# Mutational analysis of a minibinder designed against ComFB

The target was competence protein ComFB from an Acidobacteriota bacterium; the sequence used may represent one domain of it.

Target sequence: MSDASTDRVPDGNAQTSPAAQGEMRRVLGHSLDRIRNAVEVLACRMLEQKLEKCPEIDKSRESIEDMYCLALNRVPSLYYHSTTSFAMRLEEQGPPSDILEALDKAIDYAILKVGQNPPSRYRD

Starting binder, 73 residues: MKKIEKQIVALVPILPDEPFTDEEFERVQRVVQKMSEKSKGKDGWEYEAEIVLENGQKFLQITREREVEVDEN

Predicted starting complex, target first:
Amino acid sequence: MSDASTDRVPDGNAQTSPAAQGEMRRVLGHSLDRIRNAVEVLACRMLEQKLEKCPEIDKSRESIEDMYCLALNRVPSLYYHSTTSFAMRLEEQGPPSDILEALDKAIDYAILKVGQNPPSRYRD
Amino acid sequence: MKKIEKQIVALVPILPDEPFTDEEFERVQRVVQKMSEKSKGKDGWEYEAEIVLENGQKFLQITREREVEVDEN
């Protein structure tokens, strides 16, 4: 005598919406998408300034992407979640001089390494 | 000869929905003033904070500059 009263909790349509791409960076329902690394924008400016002084270096998008990624992977991150929290860090810890020095060196290294091995698709 | 060495120390996007008020910016200006005072007896940097607009994006920009002597090599 079996009973068919086993009710399953329906999974429902708990689909993860692509429009909320930030679901993968959520903790207890809070999006972390506003978290930024202070080094990223600064690296763009430093890389651009240094490349303007290197007319012989390939400046294709692929090369610039390689340089940027290589440099960022060699530098400590400086994460913050608001301009206010960044300012509080400055007050507590002062200027991030060690990170600035590391970034400067990492960008020099990246330009050298990528310049020695330009993309094979570079034609003309 | 004297030359000015200038660097960007921070370039932090201010998001449109972020509450970064004039009062908070004034706090940042006080912080960079203190950083300048501490640097005076050490490495000679003078720090400055500014809100800049670039391609429609507001940034908190912090720069520093100092006078360096350009002598023999």
């Amino acid at each position: 005598m079996s009973d068919a009263s086993t009710d399953r909790v329906p999974d429902g349509n708990a689909q993860t919406s692509p429009a909320a791409q930030g679901e993968m960076r959520r903790v207890l329902g809070h999006s972390l998408d506003r978290i930024r690394n202070a080094v990223e924008v600064l690296a763009c400016r430093m890389l651009e300034q240094k490349l303007e002084k290197c007319p012989e270096i390939d400046k294709s998008r692929e090369s610039i992407e390689d340089m940027y990624c290589l440099a960022l992977n060699r530098v400590p991150s400086l994460y913050y979640h608001s301009t206010t929290s960044f300012a509080m860090r400055l007050e507590e810890q002062g200027p991030p001089s060690d990170i600035l020095e590391a970034l400067d060196k990492a960008i020099d290294y990246a330009i050298l390494k990528v310049g020695q091995n330009p993309p094979s698709r570079y034609r003309d | 000869m004297k030359k000015i060495e200038k660097q960007i120390v921070a370039l932090v996007p201010i998001l449109p929905d972020e509450p970064f008020t004039d009062e908070e910016f004034e706090r940042v200006q006080r912080v960079v003033q203190k950083m300048s005072e501490k640097s005076k007896g050490k490495d000679g940097w003078e720090y400055e904070a500014e809100i800049v607009l670039e391609n429609g994006q507001k940034f908190l920009q912090i720069t520093r500059e100092r006078e360096v002597e350009v002598d023999e090599n």

The site comprised helical target residues, including Val41, Arg45, Thr83 and Phe86, and loop residues, including Arg36, Tyr80 and Pro95. All structures and binding effects described here were computed rather than measured. At each step, a script mutated the incumbent, the best binder so far, and the variant was compared with it.

## 1. Binder positions 12 and 35

The predicted effect of p.Val12Leu with p.Met35Leu was positive. In the first strand, Val12 had contacted target Tyr80 and Phe86; the longer leucine also reached Ala38 and Thr83, plausibly filling this largely nonpolar patch better. Helical residue 35 exchanged target Pro95 for Leu90. Either mutation could have contributed, and both were carried forward.

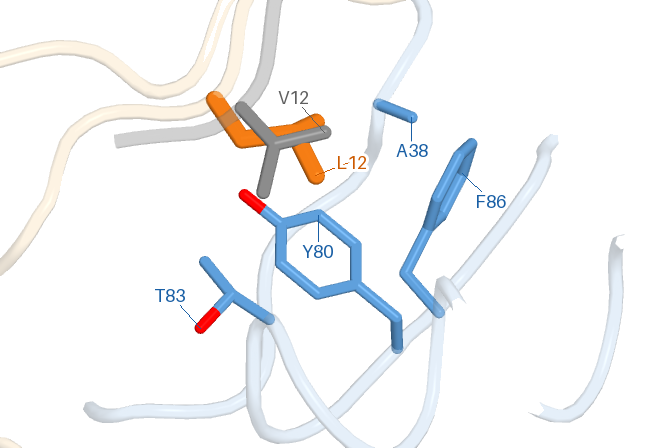
p.Val12Leu beside target Ala38, Tyr80, Thr83 and Phe86, with the old side chain gray, the new one orange and target residues blue. Each close-up shows one of several predicted models, with close polar atoms joined by dashes; the description keeps to bonds found in a majority of the models.

## 2. Binder positions 60 and 64

Together, p.Leu60Val and p.Arg64Glu were computed to be unfavorable. In the third strand, Val60 preserved the contact with target Thr83, but Glu64 lost arginine's hydrogen bond to target Ser97. Binder Leu12 also lost some packing. The incumbent remained.

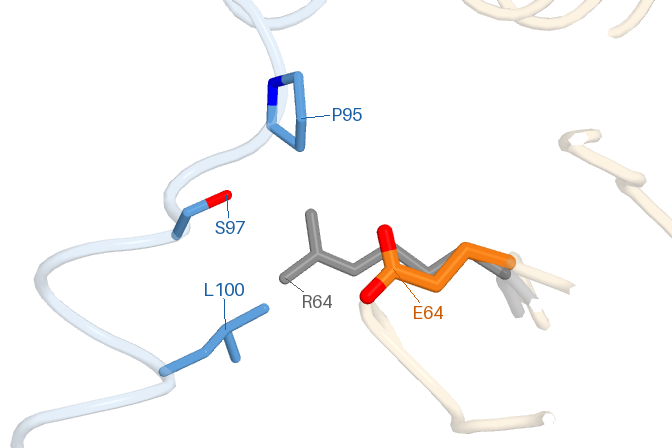
p.Arg64Glu with target Pro95, Ser97 and Leu100.

## 3. Binder positions 12 and 38

Combining p.Leu12Ala and p.Lys38Glu was predicted to be severely damaging. Alanine no longer reached target Ala38 or Thr83, probably leaving the patch underfilled. Helical Lys38 had only grazed target Glu91, and the like-charged glutamate made no stable contact. Both were discarded.

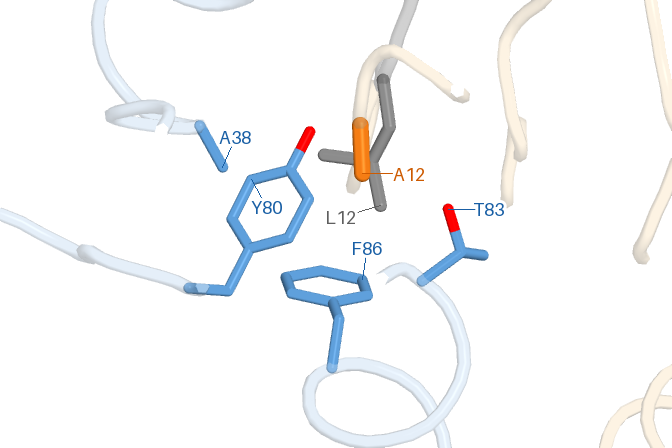
p.Leu12Ala with target Ala38, Tyr80, Thr83 and Phe86.

## 4. Binder positions 8 and 24

The pair p.Ile8Phe and p.Glu24Asp was predicted to be tolerated, with essentially no change. The larger strand residue added target Arg45 to its Leu42 contact, while either acid at helical position 24 scarcely met target Thr84. Binder Arg27 gained a salt bridge and Asp17 lost one. The incumbent was retained.

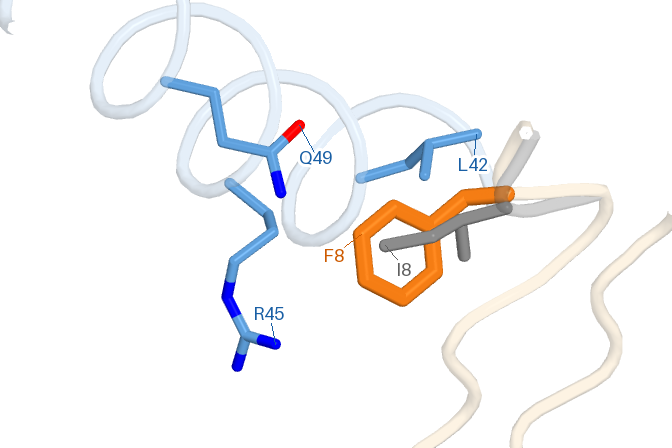
p.Ile8Phe with target Leu42, Arg45 and Gln49.

## 5. Binder positions 11 and 15

The variant carrying p.Leu11Ile and p.Leu15His was inferior by the score and was dropped. Ile11 still lay against target Val41 and Arg45, and loop His15 added a hydrogen bond to target Arg36. However, binder Pro13 lost its backbone bond to that arginine, and binder Asp17 and Glu18 lost their salt bridges, perhaps outweighing the gain.

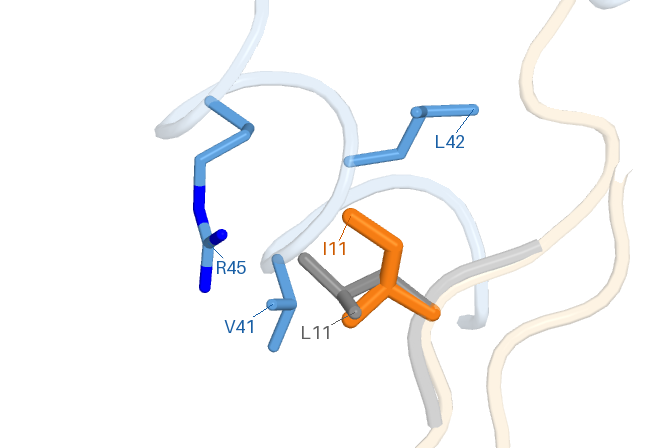
p.Leu11Ile with target Val41, Leu42 and Arg45.

## 6. Binder positions 7 and 18

For p.Gln7Leu with p.Glu18Asp, the predicted effect was negative. Strand position 7 gave up a marginal contact with target Leu100. In the loop, Asp18 kept the hydrogen bonds to target Thr83 but lost the salt bridge to Arg36, possibly because aspartate is one carbon shorter. Neither mutation was kept.

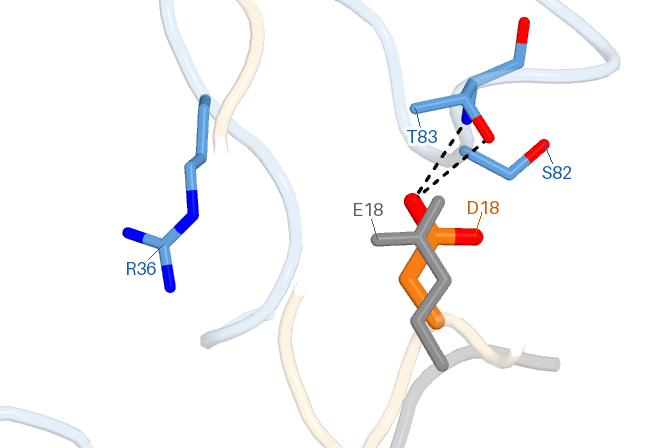
p.Glu18Asp with target Arg36, Ser82 and Thr83.

## 7. Binder positions 54 and 62

Two strand truncations, p.Glu54Ala and p.Ile62Ala, were together computed to be highly unfavorable and were rejected. The first removed a salt bridge to target Arg45, the second a slight contact with target Leu90. The lost charge pair offered one explanation, although the binder's own packing may also have suffered.

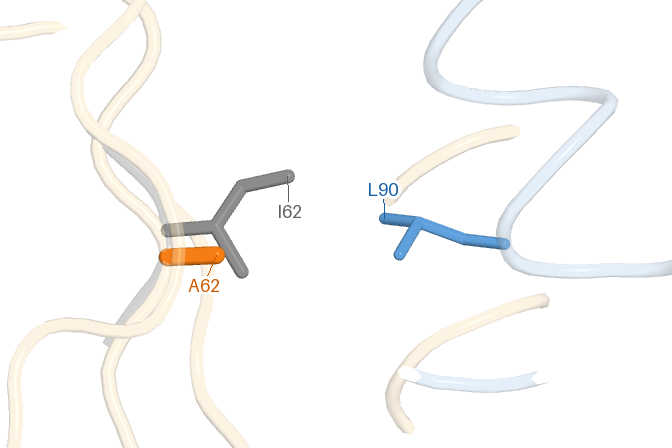
p.Ile62Ala with target Leu90.

## 8. Binder positions 12 and 24

With p.Leu12Val and p.Glu24Met, the design was far inferior by the score. Returning to valine sacrificed the contact with target Ala38, and binder Lys34 lost its salt bridge to target Glu91. New packing of Met24 against target Thr84 apparently did not compensate, and the incumbent stood.

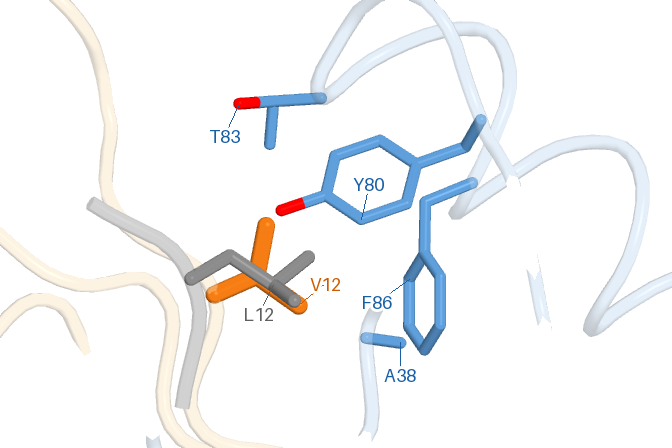
p.Leu12Val with target Ala38, Tyr80, Thr83 and Phe86.

## 9. Binder positions 12 and 54

The predicted effect of p.Leu12Thr and p.Glu54Asp was strongly negative, and both were discarded. Small, polar threonine retained only target Tyr80 among leucine's partners. Since Asp54 still paired with target Arg45, lost nonpolar packing at position 12 seemed the likelier cause.

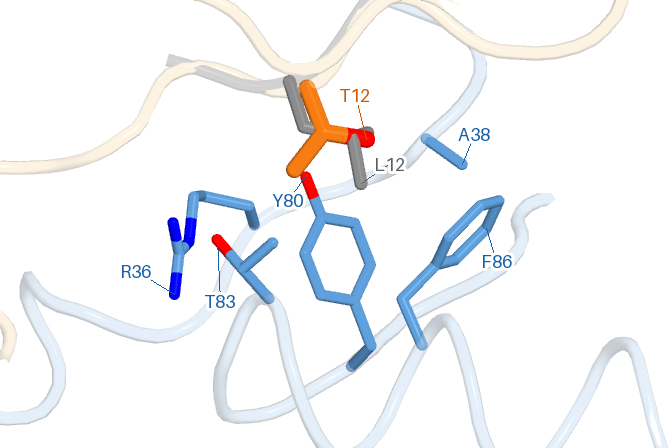
p.Leu12Thr with target Arg36, Ala38, Tyr80, Thr83 and Phe86.

## 10. Binder positions 12 and 60

Introducing p.Leu12Phe and p.Leu60Tyr was predicted to be very damaging. Both leucines had rested against target Thr83, so two aromatic rings may have crowded that region. The variant could not be placed reliably on the target, leaving this explanation uncertain, and it was set aside.

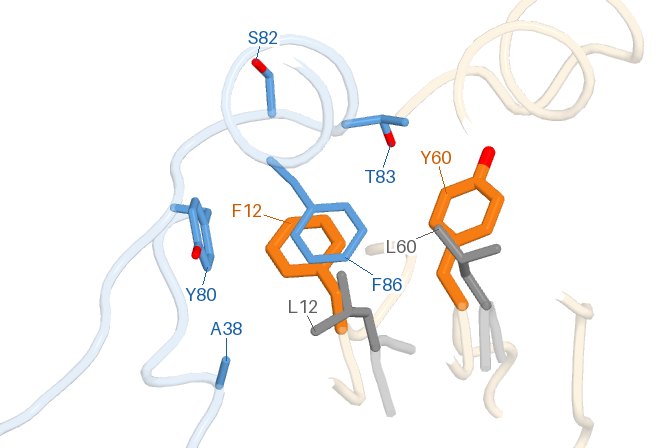
p.Leu12Phe and p.Leu60Tyr with target Ala38, Tyr80, Ser82, Thr83 and Phe86.

## 11. Binder positions 13 and 24

The combination of p.Pro13Tyr and p.Glu24Asp was computed to be favorable and became the incumbent. Strand residue 13 lost its packing against target Val41 but kept its backbone hydrogen bond to Arg36 and added one to Tyr80. Unlike proline, tyrosine has a backbone NH to donate, which may have helped. Asp24 now packed against target Thr84, and binder Ile14 and Phe20 also gained contacts, so credit could not be assigned to either mutation alone.

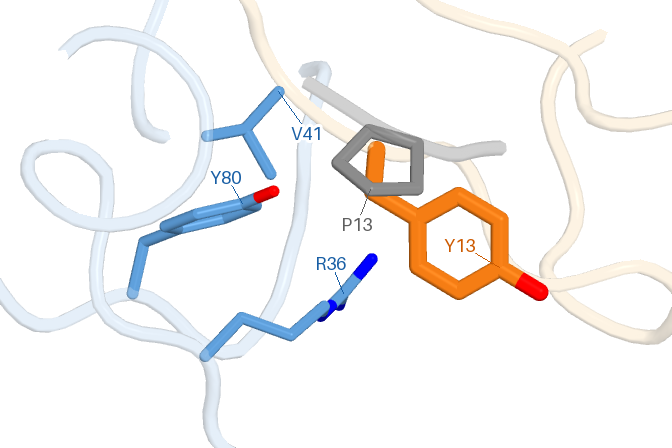
p.Pro13Tyr with target Arg36, Val41 and Tyr80.

## 12. Binder positions 15 and 17

The loop mutations p.Leu15Asp and p.Asp17Tyr had a strongly negative predicted effect and were not kept. Asp15 formed a salt bridge to target Arg36 but surrendered leucine's packing against both Arg34 and Arg36, while Tyr17 lost the salt bridge to Arg34. The long arginine side chains appeared to favor nonpolar contact alongside charge pairing.

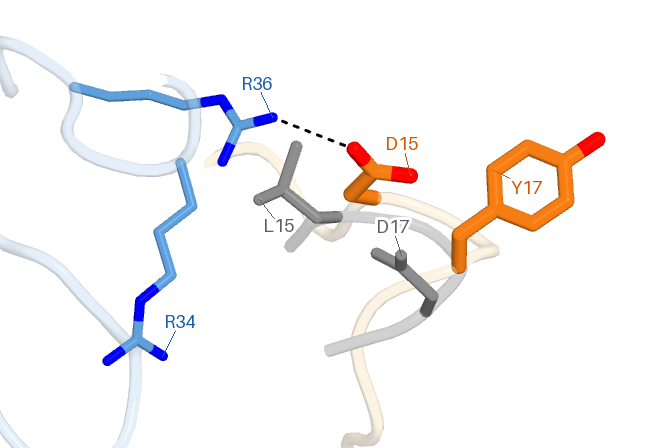
p.Leu15Asp and p.Asp17Tyr with target Arg34 and Arg36.

## 13. Binder positions 12 and 17

Pairing p.Leu12Tyr with p.Asp17Asn was computed to be very unfavorable. Tyr12 hydrogen-bonded to the backbone of target Thr83 but lost Ala38, and the binder shifted, perhaps to accommodate the ring. Binder Tyr13 lost both backbone bonds, and neutral Asn17 could not maintain the salt bridge to target Arg34. The incumbent remained.

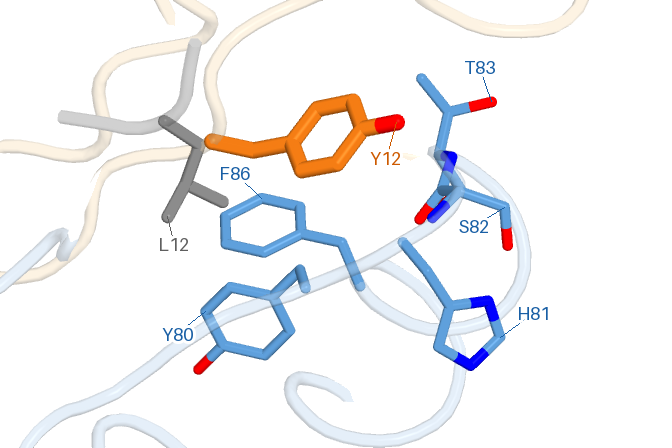
p.Leu12Tyr with target Tyr80, His81, Ser82, Thr83 and Phe86, the old binder superimposed on the new pose.

## 14. Binder positions 14 and 17

The variant with p.Ile14Leu and p.Asp17Gly was far inferior by the score and was abandoned. Leu14 lost isoleucine's contact with target Thr83, and Gly17 the salt bridge to target Arg34. Binder Tyr13 again lost its backbone bonds, suggesting that this loop helped position the adjoining strand.

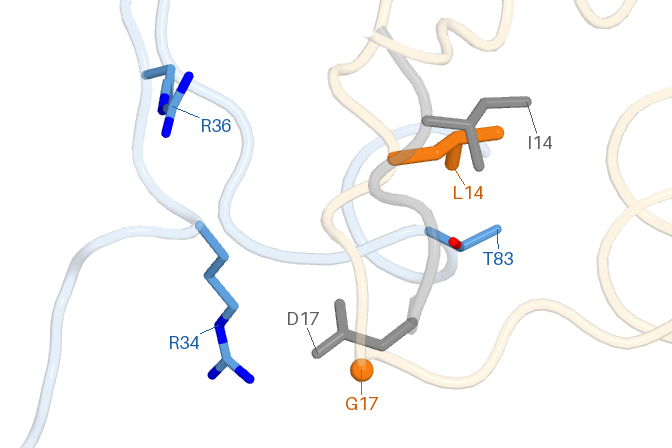
p.Ile14Leu and p.Asp17Gly with target Arg34, Arg36 and Thr83.

## 15. Binder positions 12 and 15

Though conservative, p.Leu12Ile and p.Leu15Val were jointly predicted to be severely damaging. Ile12 missed target Ala38, and Val15 no longer engaged target Arg34 or Arg36. Both replacements branch nearer the backbone than leucine and probably lacked its reach. Neither was retained.

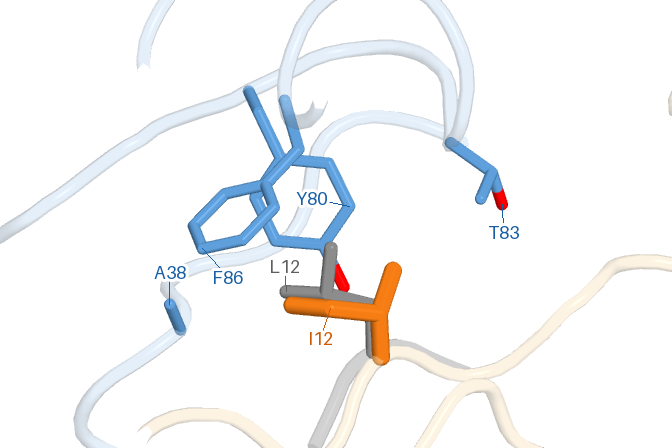
p.Leu12Ile with target Ala38, Tyr80, Thr83 and Phe86.

## 16. Binder positions 10 and 53

The strand mutations p.Ala10Val and p.Leu53Glu were predicted to be advantageous, and both entered the incumbent. Ala10 had only brushed target Phe86, whereas the larger valine packed against Phe86 and Pro96. Position 53 made no stable target contact before or after, so added nonpolar packing was the more evident explanation, although it was not tested separately.

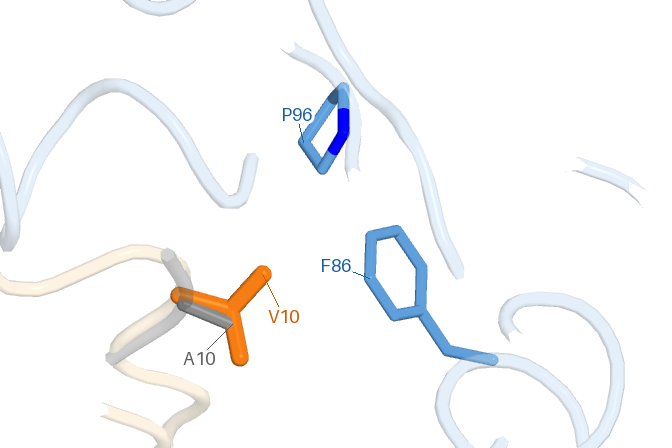
p.Ala10Val with target Phe86 and Pro96.

## 17. Binder positions 30 and 51

The predicted effect of p.Arg30Lys with p.Ile51Val was neutral. Neither the helical position 30 nor the strand position 51 engaged the target steadily in either form, consistent with tolerance of conservative changes there. The incumbent was unchanged.

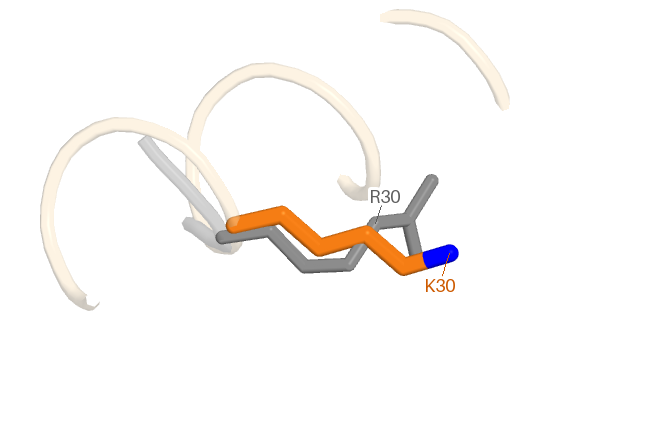
p.Arg30Lys, with no target residue near enough to be drawn.

## The resulting design and the preferences of the site

The best design came from step 16 and carried p.Ala10Val, p.Val12Leu, p.Pro13Tyr, p.Glu24Asp, p.Met35Leu and p.Leu53Glu. It was far superior to the starting binder by the score, and its interface was modelled with confidence.

Final sequence: MKKIEKQIVVLLYILPDEPFTDEDFERVQRVVQKLSEKSKGKDGWEYEAEIVEENGQKFLQITREREVEVDEN

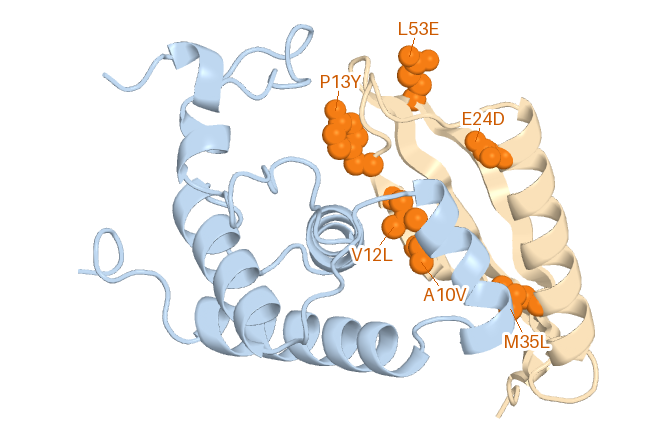
The final complex, with the target pale blue, the binder pale orange and side chains that differ from the start as orange spheres.

The predictions favored a nonpolar first strand, with binder Val10 against target Phe86 and Pro96, and Leu12 among target Ala38, Tyr80, Thr83 and Phe86. Every replacement of Leu12 fared far worse, although each came with a second mutation. Backbone hydrogen bonds from binder Tyr13 to target Arg36 and Tyr80 accompanied this packing.

In the binder's loop, the predictions favored Ile14 against target Thr83, Leu15 against target Arg34 and Arg36, and the acids Asp17 and Glu18 paired with those arginines. They also favored an acid at binder position 54, facing target Arg45, while the binder's helix supplied Asp24 against target Thr84 and Leu35 against target Leu90. The changes they disfavored were smaller, beta-branched or aromatic residues at position 12, removal of the interfacial acids, and polar contacts gained at the expense of existing packing or salt bridges.